A leucine on a β-strand of Allokutzneria ribosomal protein L7/L12 offered a hydrophobic foothold in a site that also held several charged side chains. The binder was a 124-residue nanobody, numbered here sequentially along its chain.

Target: MKIVPEGCDEFDVILLDAPGPRTPTLRIIREVTGWSIAEAREKIDNTPVLLLEATRKWRADQLKRRLADVGAKAEVRASE

Starting nanobody: QVQLQESGGGLVQAGGSLKLSCTASGLNFVILEMGWFRQIARKKREFVASIRVHRPIINYLDSVKGRFIISRDDAKNTLYLQMNSLKPEDTAVYYCAALVYQLVGGHLSKVDYWGQGTQVTVSS

Here is the predicted structure of the unmutated complex.
């Protein structure tokens, strides 16, 4: 059995900046975090913010793309 | 930059208790995990306890399980270590550590920060 480093399958998504329209950004962020509207709004104003921890790469990339589509900047980083 | 400040160390008799605190301060960071390590004289620094901030996973060194309790106040960015039933072999310098994402000039880094340490001395 060959064990691939587990870090290859685990990624974090960090929101770096959200200068675009707030409503679509908040909707996306709340869907993935479960935060209240008030909490999500505070987080957007206090970047950097961790949105997902130790998720699959495809999910992390999808979130990054969804955020970019509404003008928000995020980064995907290996958890390890 | 992130700074970690420990407090709560001191001299205590065997069987006693102490509560250590560690406060993180600075700009443009998000904490992923915090923990306590200790340096017993003439030995390598050893892991004591850790807590992951966004997924509340807690780990302990086997020899402190049931005696030490790690916790965190997210609003204050403060980590605690409640140390009960202290033994002379717990004597050490205790260090707070934090793993963070740090954003500087648009560049994101994953960085470890360490406190200066606080002395805990347990007398028999």
């Amino acid at each position: 059995m060959k064990i691939v480093p587990e870090g290859c399958d685990e990624f974090d998504v960090i929101l770096l900046d959200a200068p675009g329209p707030r409503t679509p950004t908040l909707r996306i962020i709340r869907e993935v975090t479960g935060w209240s509207i008030a909490e999500a709004r505070e987080k957007i104003d206090n970047t950097p913010v961790l949105l997902l921890e130790a998720t699959r790469k495809w999910r992390a990339d999808q979130l990054k793309r969804r955020l970019a589509d509404v003008g928000a900047k995020a980064e995907v980083r290996a958890s390890e | 930059q992130v700074q970690l400040q420990e407090s709560g160390g001191g001299l205590v008799q065997a069987g006693g208790s102490l509560k250590l605190s560690c406060t993180a301060s600075g700009l443009n960071f998000v904490i992923l995990e915090m923990g306590w390590f200790r340096q017993i004289a003439r030995k390598k620094r050893e892991f004591v306890a850790s807590i992951r901030v966004h997924r509340p996973i807690i780990n302990y060194l086997d020899s402190v399980k049931g005696r030490f309790i790690i916790s965190r106040d997210d609003a204050k960015n403060t980590l605690y270590l409640q140390m009960n039933s202290l033994k002379p072999e717990d004597t050490a310098v205790y260090y707070c550590a934090a793993l963070v994402y740090q954003l500087v000039g648009g560049h994101l880094s994953k960085v470890d920060y360490w406190g200066q340490g606080t002395q805990v001395t347990v007398s028999s």

All structures and binding outcomes were computed, and none was checked by experiment.

That leucine, target L50, lay against the binder's CDR1 and CDR2. CDR2 also reached target E53, while CDR3 covered D12, I14, R77 and their neighbours. Each mutant was compared with the parent sequence, meaning the best design up to that point.

## Mutant 1: L32Y/K110E

Binder L32, in CDR1, rested on target L50, and K110, in CDR3, hydrogen-bonded to the backbone of S79. The L32Y/K110E mutant showed a large loss of predicted affinity. No reliable pose emerged. Tyrosine may have crowded L50, or glutamate may have been repelled by nearby target E80.

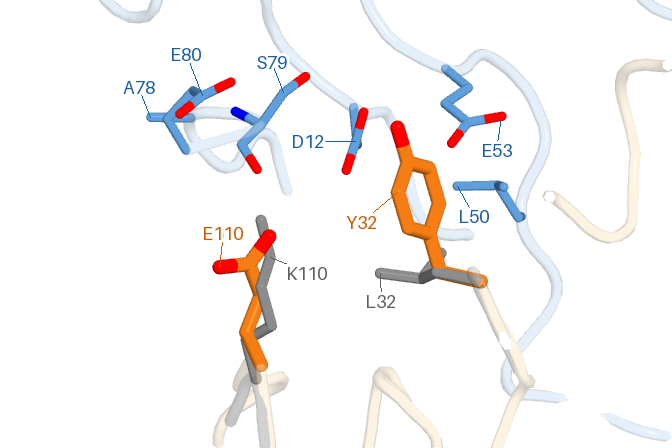
L32Y/K110E overlaid on the parent's pose near target L50, S79 and E80, with old side chains gray, new ones orange and target residues blue. These views use one predicted model apiece and draw its polar contacts as dashes; the text counts only contacts that most of the models share.

## Mutant 2: H54M/R55W/Y101R/K110F

In CDR2, H54 touched target L50 and R55 touched E53. In CDR3, Y101 hydrogen-bonded to D12 and lay against I14 and R77, while K110 held the S79 backbone. This mutant was predicted to bind far more loosely. It could not be placed with confidence, and no single substitution could be blamed.

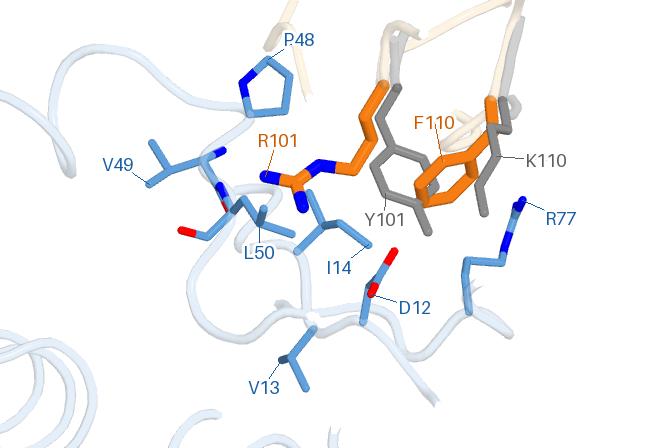
Y101R and K110F overlaid on the parent's pose near target D12, I14, L50 and R77.

## Mutant 3: N28G/H54F

Binder N28, in CDR1, grazed target T47 and P48, and H54 leaned on L50. With N28G/H54F, the modelled complex appeared much less stable. Its geometry was uncertain. A larger, rigid ring may have fitted poorly against L50, although glycine could also have loosened CDR1.

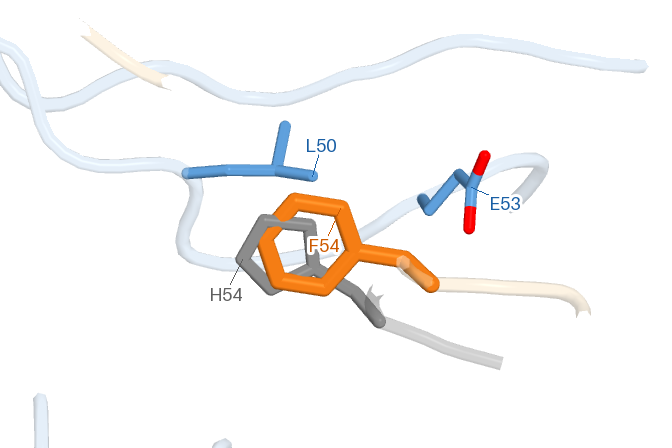
H54F beside target L50 and E53.

## Mutant 4: N28G/H54F/R55K/K110R

The same pair was joined by substitutions at R55, which lay on target E53, and K110, which bonded to the S79 backbone. In the predictions, the set severely compromised binding. Again no dependable pose formed. The added changes conserved charge, and since N28G/H54F was already costly, little could be learned about them.

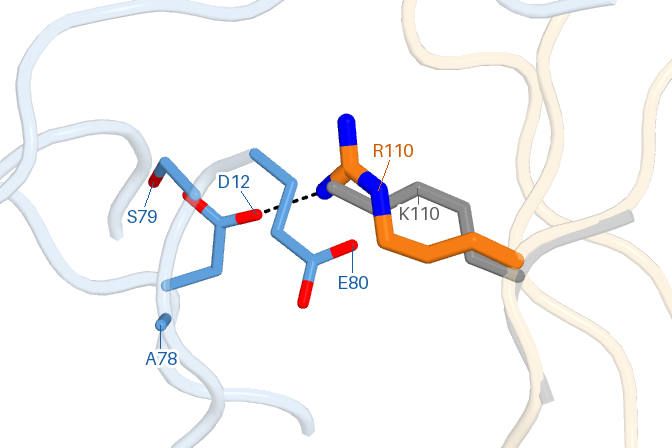
K110R beside target A78, S79 and E80.

## Mutant 5: R55T/L103F

Binder R55 contacted target E53, and L103, in CDR3, sat against P48. When evaluated, R55T/L103F badly hurt predicted binding. The model settled on no trustworthy arrangement. Threonine may have been too short to cover E53, or phenylalanine too bulky beside P48.

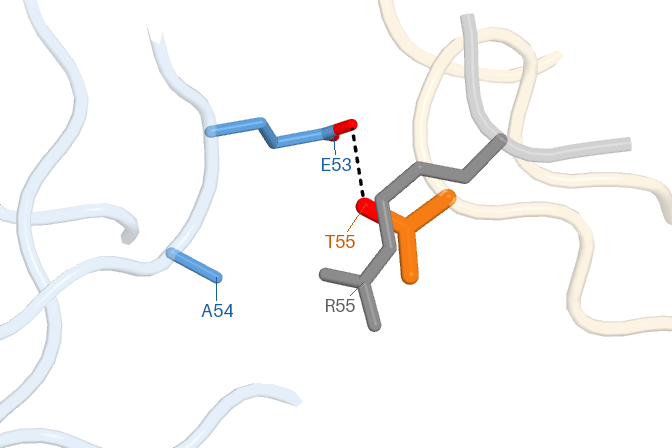
R55T beside target E53 and A54.

## Mutant 6: N28R

Binder N28 made only glancing contact with the target loop at T47 and P48. N28R gave a gain in predicted affinity and became the parent sequence. Arginine brushed the same residues just as lightly, so the contacts did not explain the gain.

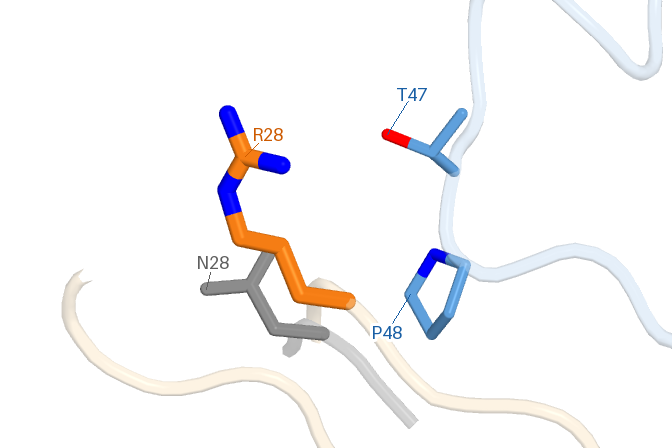
N28R beside target T47 and P48.

## Mutant 7: H54S/L103M

Binder H54 rested on target L50, and L103 now touched both L16 and P48. The H54S/L103M mutant was expected to bind more loosely than its parent. S54 traded the L50 contact for a hydrogen bond to E53, M103 kept only P48, and binder R28 gained a hydrogen bond to the L16 backbone. The new polar bonds apparently did not repay the lost hydrophobic packing.

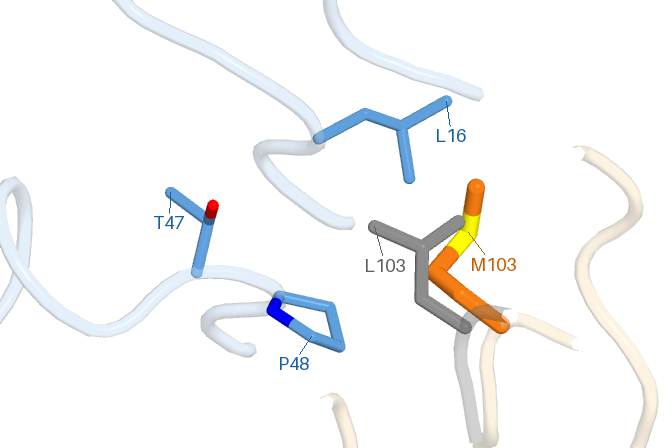
L103M beside target L16, T47 and P48.

## Mutant 8: Y101F/L108P

Binder Y101 hydrogen-bonded to target D12 and covered I14 and R77. L108, also in CDR3, nestled among I14, L16, E75 and R77, and its backbone hydrogen-bonded to R77. Carrying Y101F/L108P, the computed complex looked far less stable. No credible pose remained. Phenylalanine lacks the tyrosine hydroxyl and proline lacks a backbone NH, so either could have broken a hydrogen bond.

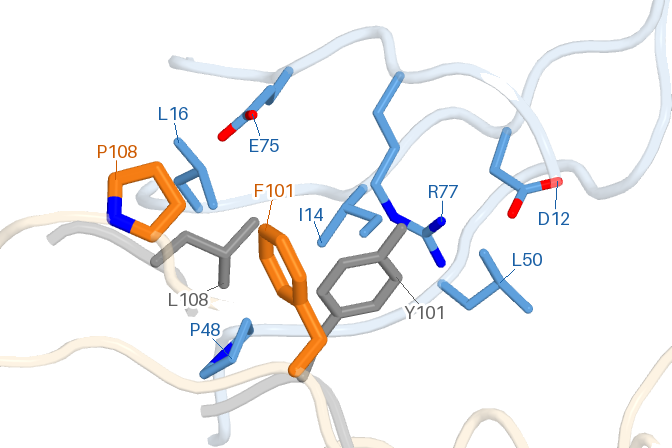
Y101F/L108P near target D12, I14, L16, E75 and R77.

## Mutant 9: P56G/V111Y

Neither P56 in CDR2 nor V111 in CDR3 touched the target consistently. P56G/V111Y appeared to weaken predicted binding. The replacements also stayed clear of the target, though binder H54 picked up contact with E53. The contacts offered no explanation, but exchanging proline for glycine may have made CDR2 too flexible.

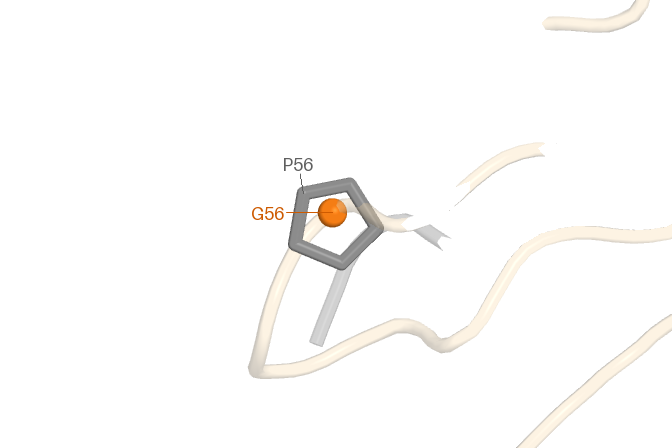
P56G, with no target residue close enough to be drawn.

## Mutant 10: R55G/K110M

Binder R55 lay along target E53, and K110 donated a hydrogen bond to the S79 backbone. The evaluation found that R55G/K110M greatly hurt predicted binding. The pose was unresolved. Glycine left no side chain to cover E53 and methionine could not replace lysine's hydrogen bond, so both were plausible causes.

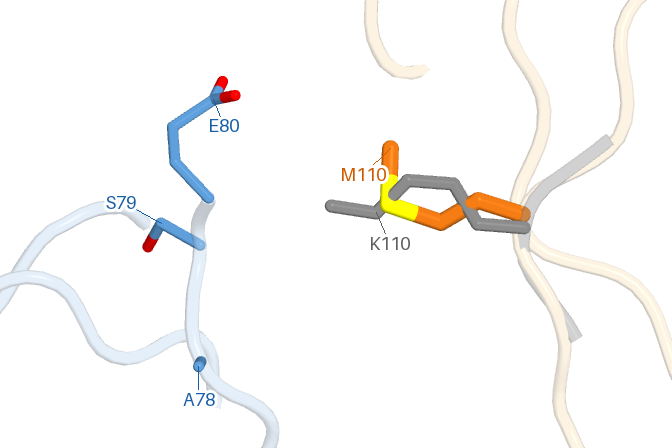
K110M overlaid on the parent's pose near target A78, S79 and E80.

## Mutant 11: L32D

Binder L32 made a leucine-to-leucine contact with target L50. L32D brought a steep loss of predicted affinity. With this one substitution, the complex could no longer be modelled confidently. Burying a carboxylate against a hydrocarbon side chain costs it its water, which suggested that position 32 needed a nonpolar residue.

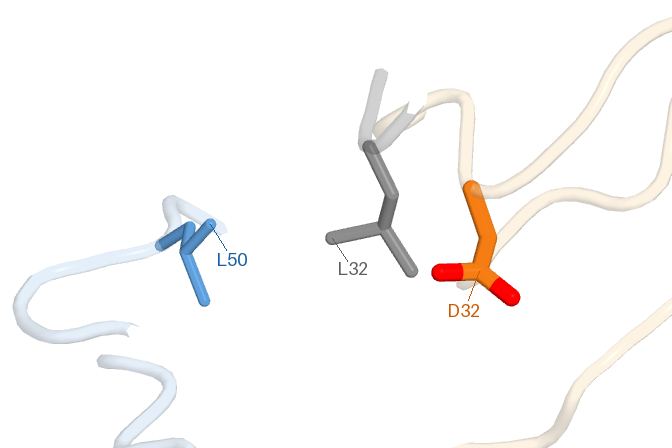
L32D beside target L50.

## Mutant 12: R55L

Binder R55 was packed against target E53. With R55L, the nanobody was predicted to bind about as tightly as the parent sequence, which was retained. Leucine preserved the E53 contact, suggesting that the aliphatic part of the side chain mattered more here than the charge.

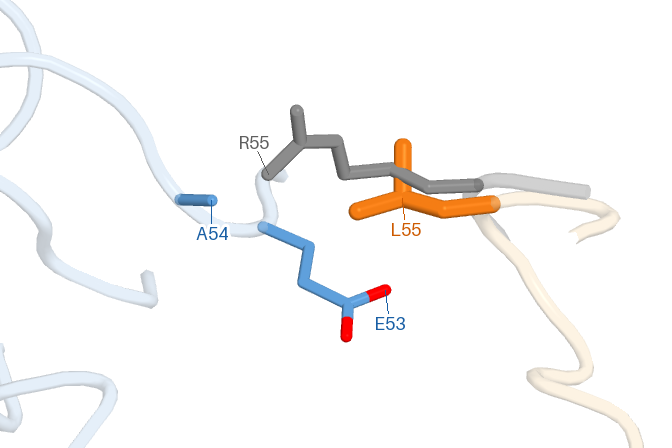
R55L beside target E53 and A54.

## Mutant 13: H54G/Y101G

Binder H54 covered target L50, while Y101 spanned D12, I14 and R77. With both turned to glycine, the modelled complex appeared far less stable. It had no convincing pose, probably because packing had been stripped from CDR2 and CDR3 at once.

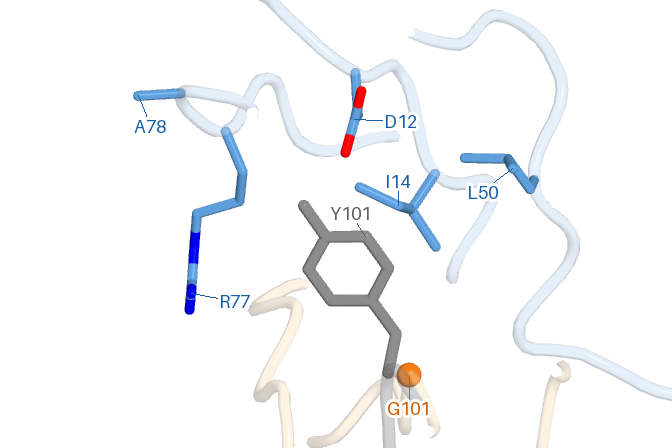
Y101G overlaid on the parent's pose near target D12, I14, L50 and R77.

## Mutant 14: L108S

Binder L108 filled the patch formed by target I14, L16, E75 and R77. According to the model, L108S sharply compromised binding. Serine kept the backbone hydrogen bond to R77 and added hydrogen bonds to E75 and R77, but lost the packing. Nonpolar bulk seemed to be worth more here than extra hydrogen bonds, which must compete with water.

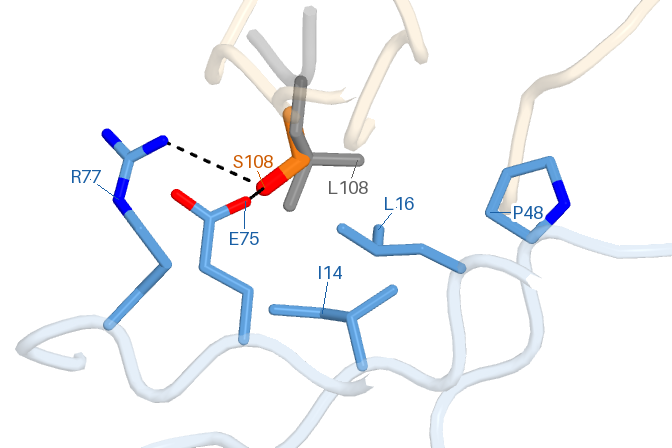
L108S among target I14, L16, E75 and R77.

## Mutant 15: L99K/K110R

Binder L99, in CDR3, had no stable target contact, and K110 bonded to the S79 backbone. On evaluation, L99K/K110R helped predicted binding, and both substitutions entered the parent sequence. K99 packed against target E80 and formed a salt bridge with it. R110 also bridged to E80 and hydrogen-bonded to the A78 backbone. Charge complementarity was the likely reason, although the two contributions could not be separated.

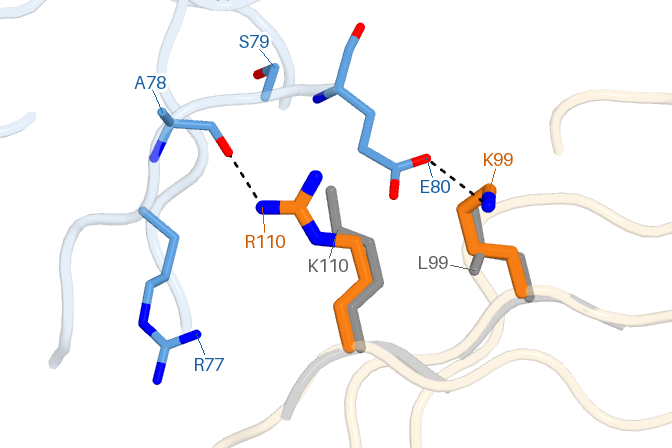
L99K/K110R beside target A78, S79 and E80.

## Mutant 16: R28S/R52P/Y101D/L108I

Binder R28 skimmed target L16, T47 and P48, and R52, in CDR2, formed a salt bridge with E53. Y101 and L108 covered the surface around I14 and R77. The mutant suffered a large loss of predicted affinity. No pose was well supported. Among several possible causes, proline could not form the salt bridge, and aspartate would have faced the like-charged target D12.

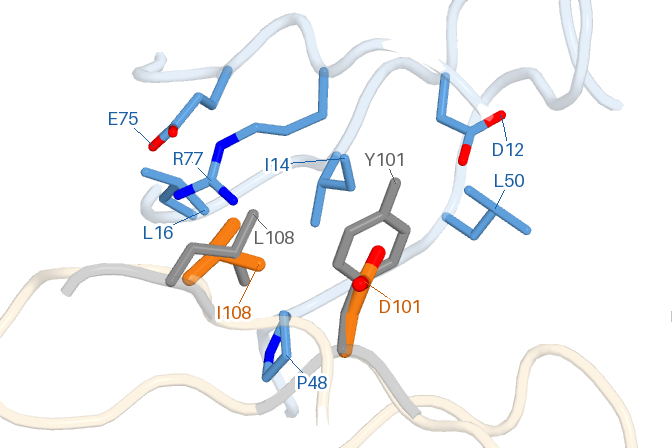
Y101D and L108I overlaid on the parent's pose near target D12, I14, L16 and R77.

## Mutant 17: Q102L

Binder Q102, in CDR3, made no lasting contact with the target. The Q102L mutant was computed to bind much like its parent and was not carried forward. Leucine likewise stayed off the target, which probably explained the tolerance. A new salt bridge between binder R52 and target E80 brought no evident benefit.

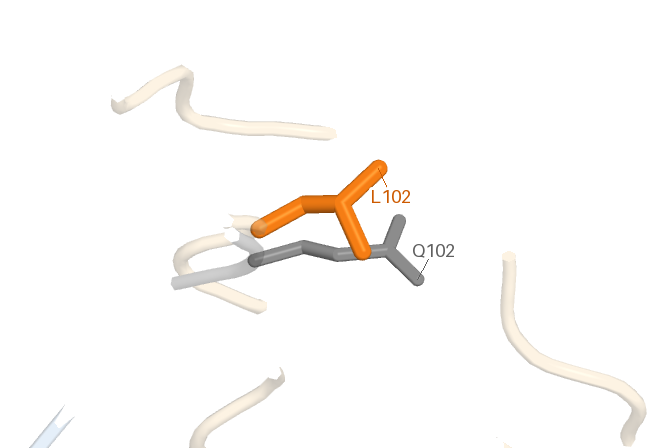
Q102L, with no target residue near enough to be shown.

## Mutant 18: R28G/M34T/H54L/R55L

In CDR1, R28 lightly touched target L16, T47 and P48, and M34 had no regular contact. H54 lay on L50, and R55 by now both packed on E53 and formed a salt bridge with it. Carrying R28G/M34T/H54L/R55L, the predicted complex appeared more stable, and this became the parent sequence.

L54 extended across target L50, L51 and L52, while L55 kept the packing on E53 without the salt bridge. G28 still grazed T47 and P48, and T34 remained off the target. Elsewhere, binder L32 reached E53, Y101 reached L50, and framework D74 formed a salt bridge with target K43. Broader packing around L50 was a plausible reason, but H54L was never tested alone.

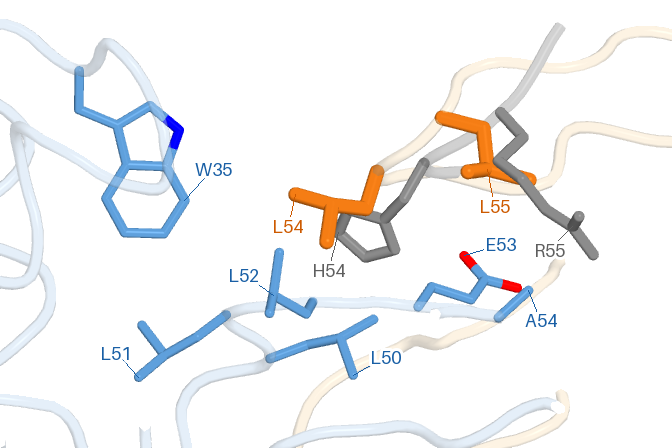
H54L and R55L beside target L50, L51, L52 and E53.

## What the target wanted

The best design overall was mutant 18, which differed from the start by N28G/M34T/H54L/R55L/L99K/K110R. Its modelled interface was confident, and its predicted binding was far better than that of the starting nanobody.

Final nanobody: QVQLQESGGGLVQAGGSLKLSCTASGLGFVILETGWFRQIARKKREFVASIRVLLPIINYLDSVKGRFIISRDDAKNTLYLQMNSLKPEDTAVYYCAAKVYQLVGGHLSRVDYWGQGTQVTVSS

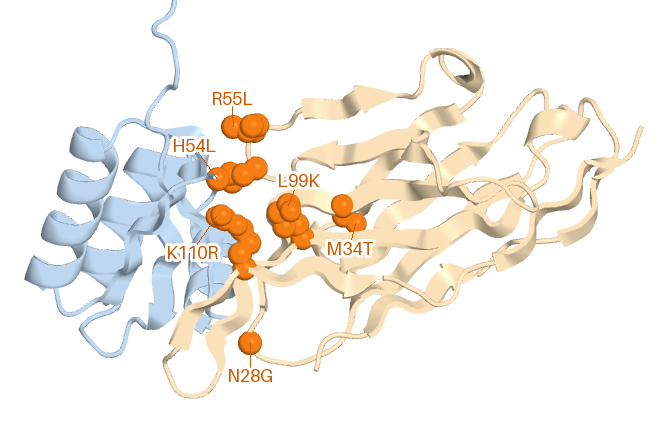
The whole final complex, with the target pale blue, the binder pale orange and side chains that differ from the start as orange spheres.

The predictions favored nonpolar cover for two target patches. Binder V30, L32 and L54 gathered around L50, while L103 and L108 covered the surface spanning P48, L16 and I14. The clearest evidence came from positions 32 and 108, where a single small polar replacement was very costly. Y101 linked the patches and hydrogen-bonded to D12. Every mutant that replaced it fared badly, though always with other changes present.

Around this core, the models favored R52 opposite target E53, D74 opposite K43, and a hydrogen-bonding basic residue at 110 by the A78 and S79 backbone. K99 and R110 helped as a pair, although their salt bridges to E80 were not evident in the final model. Position 55 accepted arginine or leucine, and position 102 tolerated leucine.

The predictions argued against trading hydrophobic packing for hydrogen bonds, placing a charge against L50, or stripping contact residues down to glycine. Hydrophobicity alone was no guarantee either: mutants with aromatic rings at 32, 54 or 103 all scored poorly in combination, and the favored design carried leucine at each.